# Fitting a minibinder to an NTF2 family protein

A surface that mixes greasy and charged groups asks two things of a binder: cover the nonpolar atoms, and leave no buried charge without a partner. This site, on a nuclear transport factor 2 (NTF2) family protein from Adhaeribacter, posed that problem, with aromatic rings lying among acidic and basic side chains.

Target sequence: MKSKILLTLFIFFGCVTHLMAQSLDDQSKILQKCIELPALQTHYPRTDNGTLKPLYVMQHAVSFPGNLNVTKNGKPVAFKSKEEVKTNGISAFFLFREFKVTQNSAQVDFAYYYNFQGTYEEFVPVTLELQKTGNTWSITQSKIQEK

Starting binder, 94 residues: SAEEEARAERISAALDRRFGSPSGSGSSSSDRDAPSDDELVNFVLWAALVFFDFQSEDFKTLDEFRQQLKAELASTPGSPAERRAAVVRKAVAR

Predicted structure:
Amino acid sequence: MKSKILLTLFIFFGCVTHLMAQSLDDQSKILQKCIELPALQTHYPRTDNGTLKPLYVMQHAVSFPGNLNVTKNGKPVAFKSKEEVKTNGISAFFLFREFKVTQNSAQVDFAYYYNFQGTYEEFVPVTLELQKTGNTWSITQSKIQEK
Amino acid sequence: SAEEEARAERISAALDRRFGSPSGSGSSSSDRDAPSDDELVNFVLWAALVFFDFQSEDFKTLDEFRQQLKAELASTPGSPAERRAAVVRKAVAR
């Protein structure tokens, strides 16, 4: 009797972890689309020799799993709390207002803040609508308030 | 207050960097640089969210804040400078 109950709980737990893995994959793919937007690329911080510096997502209005697999130029994107952004002097970051993902559609609303001198005075607001076909997410509508 | 004035100046400076200065623009030659009402409100909203230490629960009322800014803009006829000043003043009066 105990072994049947334990097996049932294990099967249930396996189903929950599978659903979480699918959600993480979708979140990663959609975030990757945000990070690759052409309008944002010139604002990303680089060393003197052009090497990309770390990119950051502020964990504030929208929270992401910290182990989300998102990269830029082979470097992982770091997820930092609002307090970490403030105390570590992070000068450029993504801030999401909305990150709504259904099975086949997504709606994303964020701004990329950059090039500030302690004030976050430069930013690019972005609104995206995305659709999933198979395992691929595509941007179907974008509104980017670039200069 | 002095704090509100400083905040308003910071947002106005950010608007000038993004859209250009409205002063002396009675005969602007660059219509593509002028923001629509929605663009202006959205930009001021995002500037206010970071410039003022908003808490995470403040994002639950973000649509209401956006509507308040839109209402202020709609009730303010006048030059681009006057309309920008009105929206900025409304945003910092929280």

Nothing was measured at the bench; every structure and outcome here was computed. Each design made swaps in the binder and was compared with the current lead, initially the starting sequence.

## Arg17Gln + Phe43Met + Trp46Phe

Binder Arg17 had touched target Glu122, and Phe43 target Phe123. Trp46 had nestled among the target's Leu95, Arg97, Asp109, Phe110, Ala111, Tyr113, Phe123 and Pro125. This variant showed a predicted loss in affinity. No reliable pose emerged, and no single swap could be blamed.

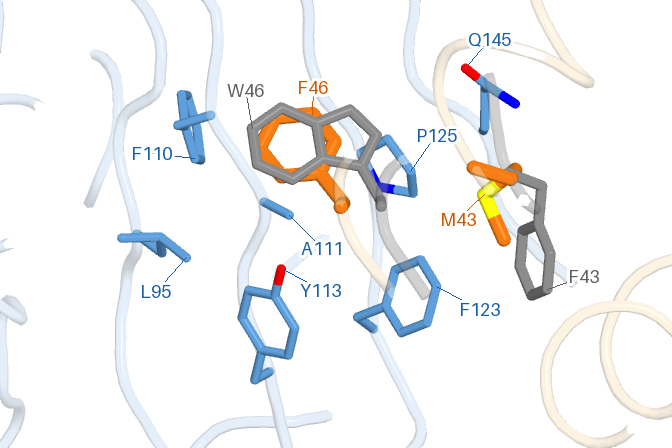
Trp46Phe and Phe43Met near target Tyr113, Phe123 and Pro125, with old side chains gray, new ones orange and target residues blue. Throughout, dashed lines are the polar contacts of just the one model drawn; a bond that most other predictions lack is treated as absent in the text.

## Arg17His + Trp46His

The same binder arginine, beside target Glu122, and the enclosed tryptophan both became histidine. The modelled grip loosened sharply, and the binder's placement became uncertain. Histidine's small, polar ring may have suited the largely nonpolar pocket poorly, though Arg17His could also have contributed.

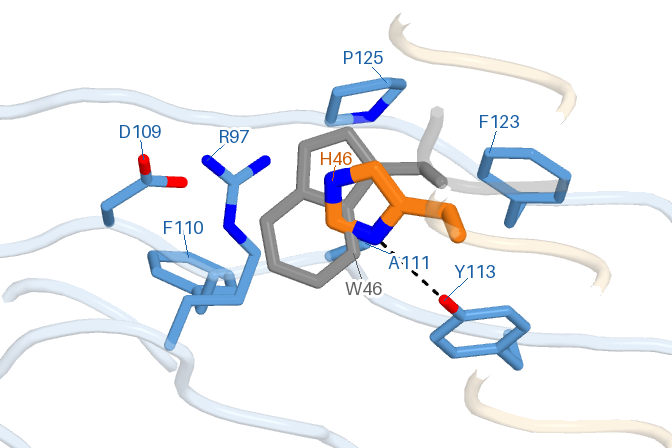
Trp46His among target Arg97, Ala111, Tyr113 and Phe123.

## Phe43Gln + Phe51Met

These binder rings had rested on target Phe123 and Glu121, respectively. The new sequence was predicted to bind much more loosely. It had no dependable pose; perhaps flexible side chains could not replace the flat packing surfaces.

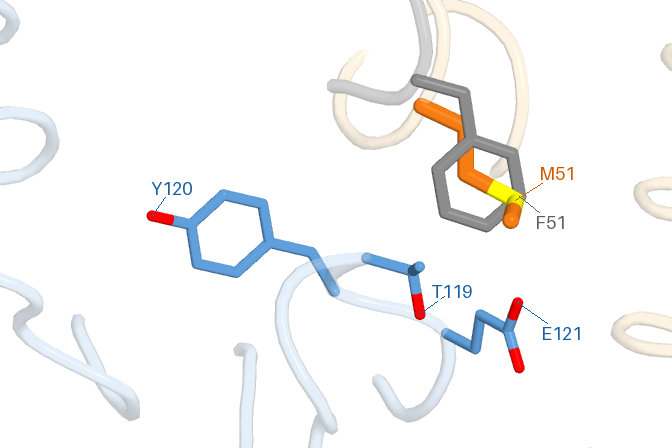
Phe51Met, overlaid on the earlier pose, near target Thr119, Tyr120 and Glu121.

## Arg18Gln + Leu62Pro

Binder Arg18 had lain along target Gln145, Glu146 and Lys147, hydrogen-bonding to the Gln145 backbone, while Leu62 touched target Arg97. The pair brought a predicted gain in affinity and became the current lead.

Gln18 hydrogen-bonded to the backbones of both Gln145 and Glu146, and Pro62 kept the Arg97 contact. A neutral amide may have been more comfortable than arginine beside target Lys147, but neither swap was tested alone.

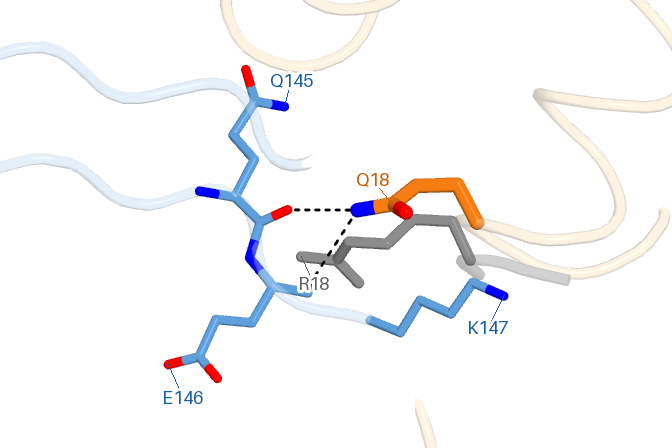
Arg18Gln beside target Gln145, Glu146 and Lys147.

## Phe19Ala

Binder Phe19 had only grazed target Gln145. With alanine there, the computed grip weakened greatly and no trustworthy pose remained. So slight a contact did not explain the result; the ring may have supported the binder's own fold.

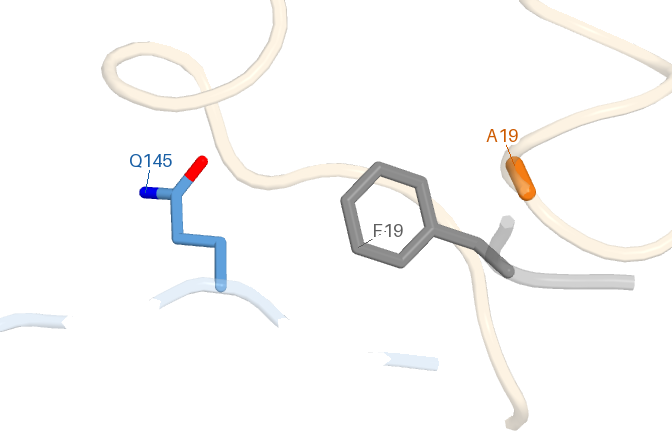
Phe19Ala near target Gln145.

## Trp46Ala

Binder Trp46 had filled the pocket between target Arg97, Tyr113 and Phe123, its backbone hydrogen-bonded to Tyr113. The alanine sequence was expected to bind more loosely.

Ala46 kept that bond but packed only against Phe123. Binder Asn42 also lost its hydrogen bond to target Gln145, and binder Asp63 its salt bridge to Arg97. A methyl group probably left too much of the pocket empty.

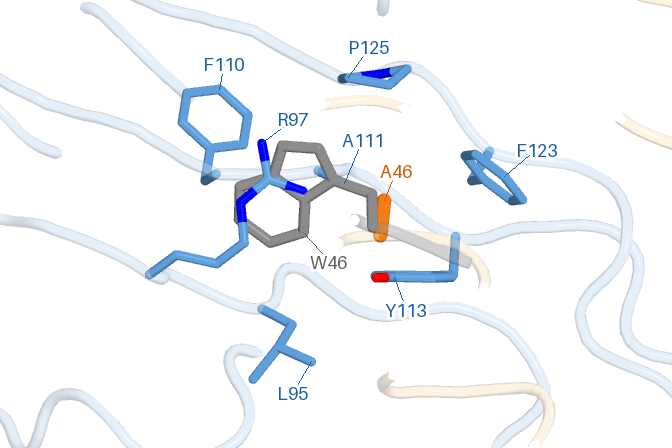
Trp46Ala among target Leu95, Arg97, Tyr113 and Phe123.

## Gln18Arg + Asn42Leu + Asp53Tyr

Binder Gln18 had bonded to the target backbone, Asn42 to target Gln145, and Asp53 had formed salt bridges with target Lys82 and Lys86. Predicted affinity fell steeply, with no settled pose. Leucine's side chain cannot hydrogen-bond and tyrosine carries no charge, so lost polar pairings were a plausible cause.

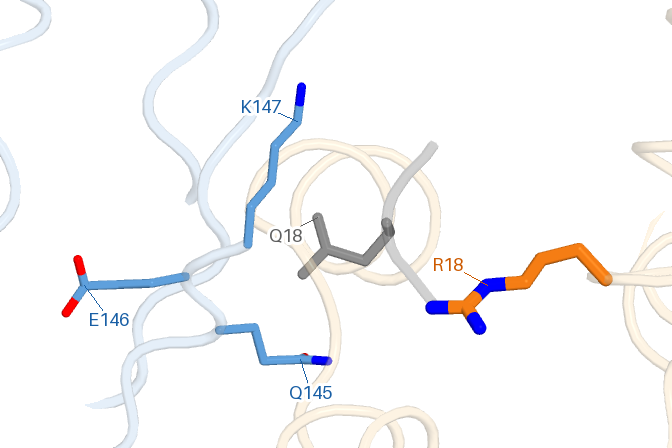
Gln18Arg, overlaid on the earlier pose, beside target Gln145, Glu146 and Lys147.

## Trp46Ala + Gln68Ala

Binder Trp46 had occupied the target's pocket, whereas Gln68, in the third helix, had no lasting target contact. The modelled grip slackened severely, and the pose became unreliable. Contacts did not explain why this fared worse than Trp46Ala alone.

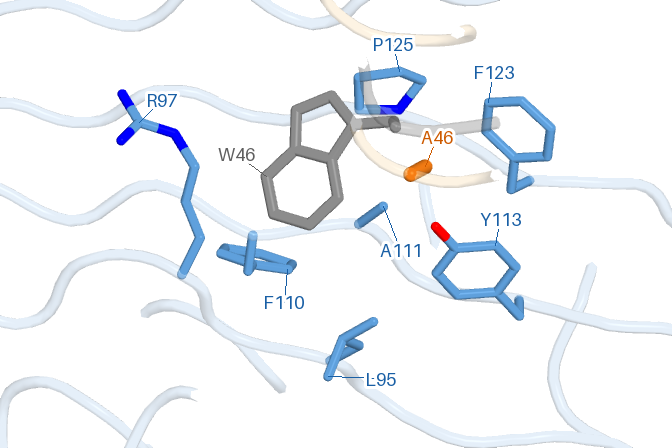
Trp46Ala, overlaid on the earlier pose, among target Arg97, Tyr113 and Phe123.

## Arg17Gly + Phe43Glu + Phe51Leu

In the current lead, Arg17 had paired with target Glu122 and bonded to the Glu121 backbone. Phe43 had covered target Phe123 and Pro125, and Phe51 had touched Glu121. This sequence was predicted to bind less tightly.

The binder shifted: Gly17 made a backbone hydrogen bond to target Lys147, Leu51 still met Glu121, and Glu43 found no stable partner. Losing a salt bridge and presenting a charge to a nonpolar patch could both have hurt.

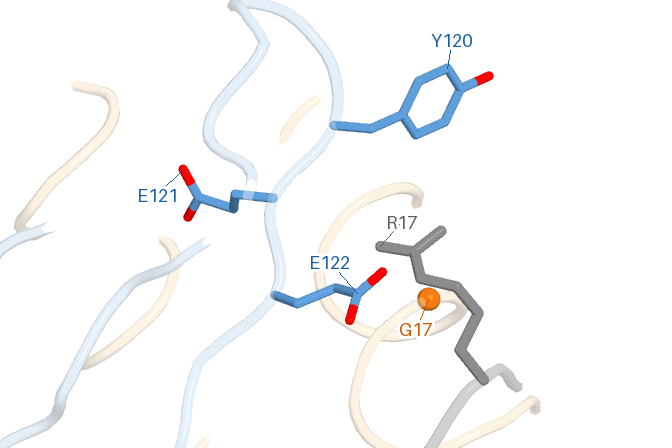
Arg17Gly near target Tyr120, Glu121 and Glu122.

## Gln18Asp + Asp63Lys

Binder Gln18 had bonded to the backbone of target Gln145 and Glu146, and Asp63 had paired with target Arg97. The variant showed a large computed loss in affinity, without a credible pose. Repulsion was possible at both sites, with Asp18 near Glu146 and Lys63 near Arg97.

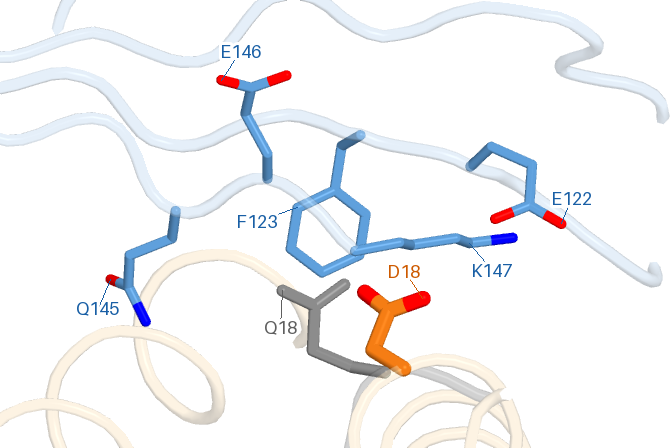
Gln18Asp, overlaid on the earlier pose, near target Gln145, Glu146 and Lys147.

## Phe51Val + Asp53Arg + Asp63Glu

Binder Phe51 had leaned on target Glu121, while Asp53 paired with target Lys82 and Lys86, and Asp63 with target Arg97. The predicted grip became far weaker, and no clear pose formed. An arginine facing lysines was the obvious suspect, although it was not isolated.

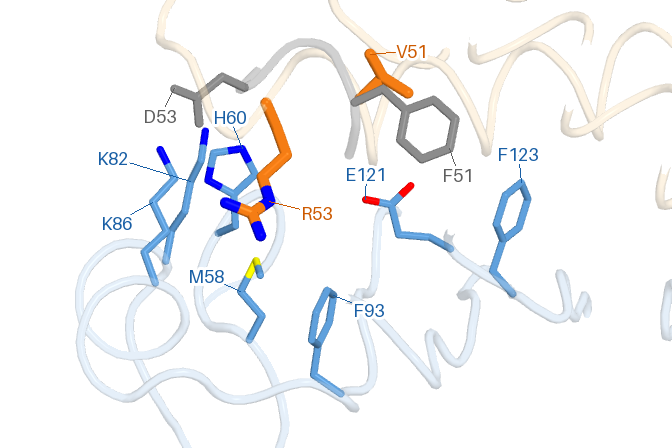
Asp53Arg and Phe51Val, overlaid on the earlier pose, near target Lys82, Lys86 and Glu121.

## Gln18Met

Binder Gln18 had offered its amide to the backbone of target Gln145 and Glu146. The methionine sequence was expected to bind about as tightly, and the current lead stayed.

Met18 packed along target Gln145, Glu146 and Lys147, apparently making up for the missing hydrogen bonds. Elsewhere, target Arg97 lost its salt bridge with binder Asp63 and gained a hydrogen bond from binder Asn42.

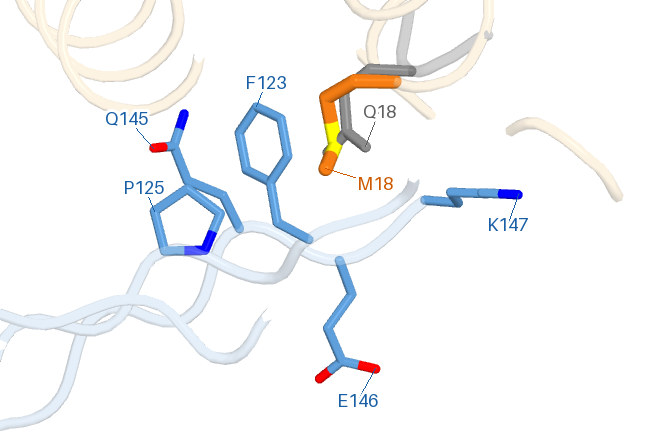
Gln18Met near target Gln145, Glu146 and Lys147.

## Phe43Trp + Leu49Trp + Phe54Ser

Binder Phe43 had contacted target Phe123 and Pro125, Leu49 had brushed target Leu95, Arg97 and Tyr113, and Phe54 had rested on target His60. Together the swaps gave a predicted drop in affinity.

Trp43 kept only Phe123, Trp49 met Leu95, and Ser54 scarcely reached His60. Binder Phe51 also lost touch with target Glu121. The larger rings may have disturbed the helix's seating while serine left His60 exposed.

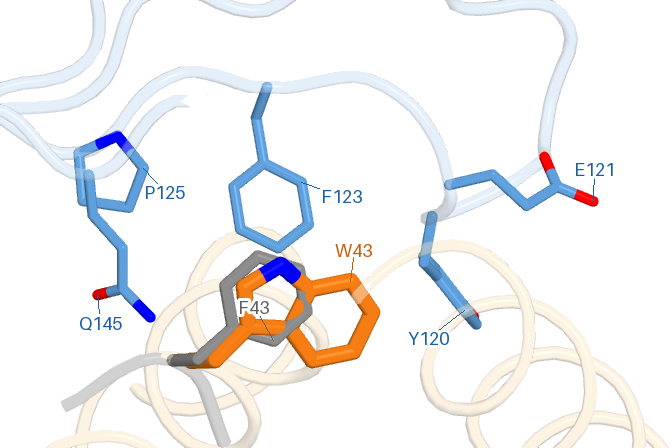
Phe43Trp near target Phe123, Pro125 and Gln145.

## Trp46Ala + Asp53Arg

Binder Trp46 had filled the target's pocket, and Asp53 had engaged target Lys82 and Lys86. The computed grip loosened drastically, leaving no convincing pose. Since Trp46Ala alone had cost less, the charge reversal probably added to the damage.

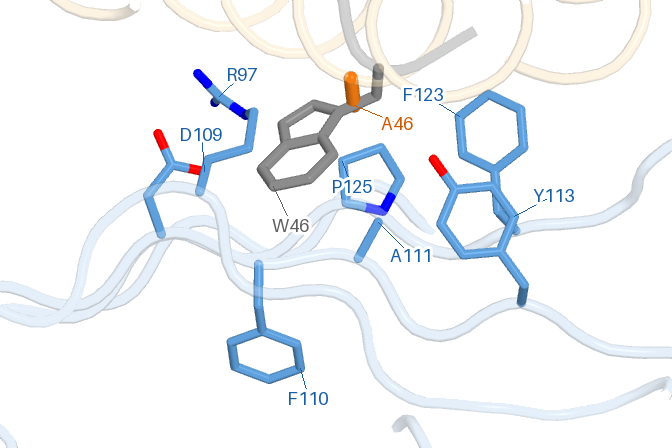
Trp46Ala among target Arg97, Ala111, Tyr113 and Phe123.

## Trp46Phe

Binder Trp46 had spanned the pocket from target Leu95 to Pro125. The phenylalanine sequence was predicted to bind more tightly and became the current lead.

Phe46 kept the pocket contacts except Leu95, which binder Leu49 now covered. Binder Pro62 also reached target Ala61. The smaller ring may have filled the pocket while letting its neighbours settle closer. This swap had earlier fared badly alongside Arg17Gln + Phe43Met on the starting sequence, showing how companions or background can mask a useful change.

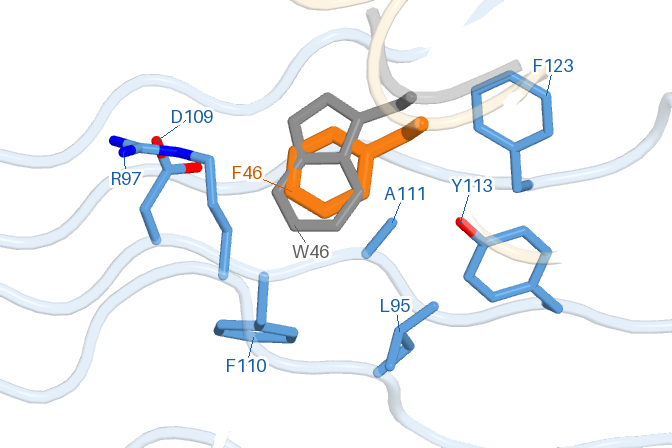
Trp46Phe among target Leu95, Arg97, Tyr113 and Phe123.

## Val50Pro + Phe52Val + Glu57Asp

Binder Val50 had packed against target Phe93, Tyr113 and Phe116. Its backbone had bonded to target Lys82, and that of Phe52 to target His60 and Lys82. Glu57 had no persistent partner. The variant showed a predicted gain in affinity and became the current lead.

Those backbone bonds survived, Pro50 traded Phe93 for target Leu95, and Asp57 remained unengaged. Proline near the end of the second helix may have steadied the turn while packing against aromatic rings, but the credit belonged to the set.

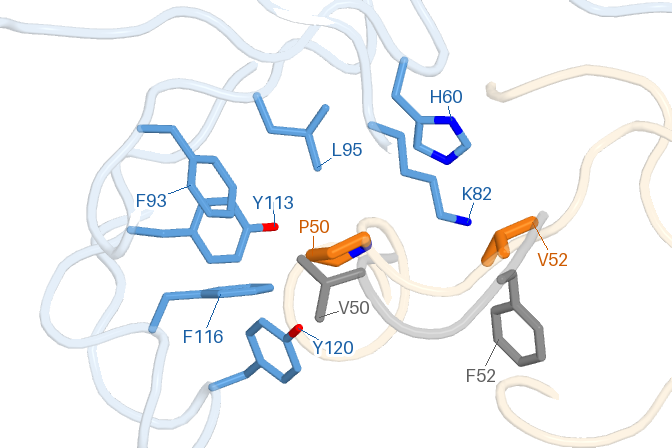
Val50Pro and Phe52Val near target His60, Lys82, Tyr113 and Phe116.

## Ala14Glu + Pro50Asp

Binder Ala14 had touched target Glu121, and Pro50 had sat against target Leu95, Tyr113 and Phe116. The modelled grip loosened greatly, with no reliable pose. One new carboxylate would have faced another acid and the other a greasy patch, so either could have been responsible.

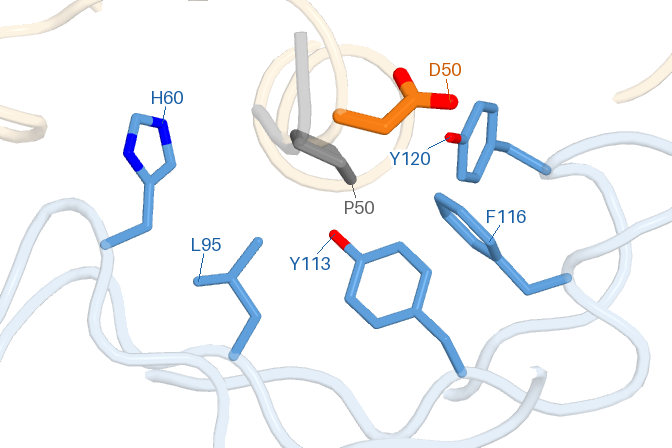
Pro50Asp, overlaid on the earlier pose, near target Leu95, Tyr113 and Phe116.

## What the target asked of a binder

The best design carried Arg18Gln + Trp46Phe + Val50Pro + Phe52Val + Glu57Asp + Leu62Pro. It was predicted to bind far better than the start, with a confidently modelled interface.

Final binder: SAEEEARAERISAALDRQFGSPSGSGSSSSDRDAPSDDELVNFVLFAALPFVDFQSDDFKTPDEFRQQLKAELASTPGSPAERRAAVVRKAVAR

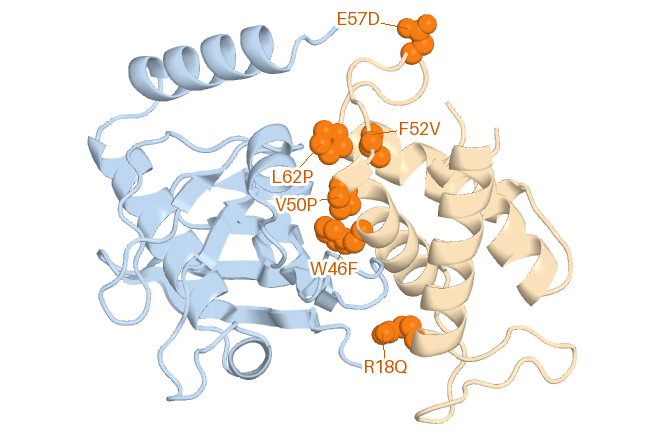
The final complex, with the target pale blue, the binder pale orange and side chains changed from the start as orange spheres.

The predictions favored a nonpolar core on the binder's second helix. Position 46 carried the broadest contact, among target Arg97, Ala111, Phe123 and Pro125, and preferred phenylalanine to tryptophan, and tryptophan to alanine. Leu49 and Pro50 covered target Leu95, while Phe43 met target Phe123 and Phe51 met target Phe116 and Tyr120. Every design replacing either of those two rings did worse, though always with other swaps present.

Around that core, the predictions favored matched polar partners. The binder's backbone from 49 to 52 bonded to target His60 and Lys82. Binder Arg17 paired with target Glu121, Glu39 with target Lys143, and Asp63 with target Arg97, although that last bridge could be lost without evident cost. Position 18 accepted neutral glutamine or methionine. Asp53 appeared worth keeping, even though its salt bridges were absent from the final model.

The predictions argued against emptying the pocket at 46 and against trimming binder Phe19, despite its faint contact. On the weaker evidence of combined swaps, they also discouraged acids at binder positions 14, 18, 43 and 50, and positive charges at 53 and 63.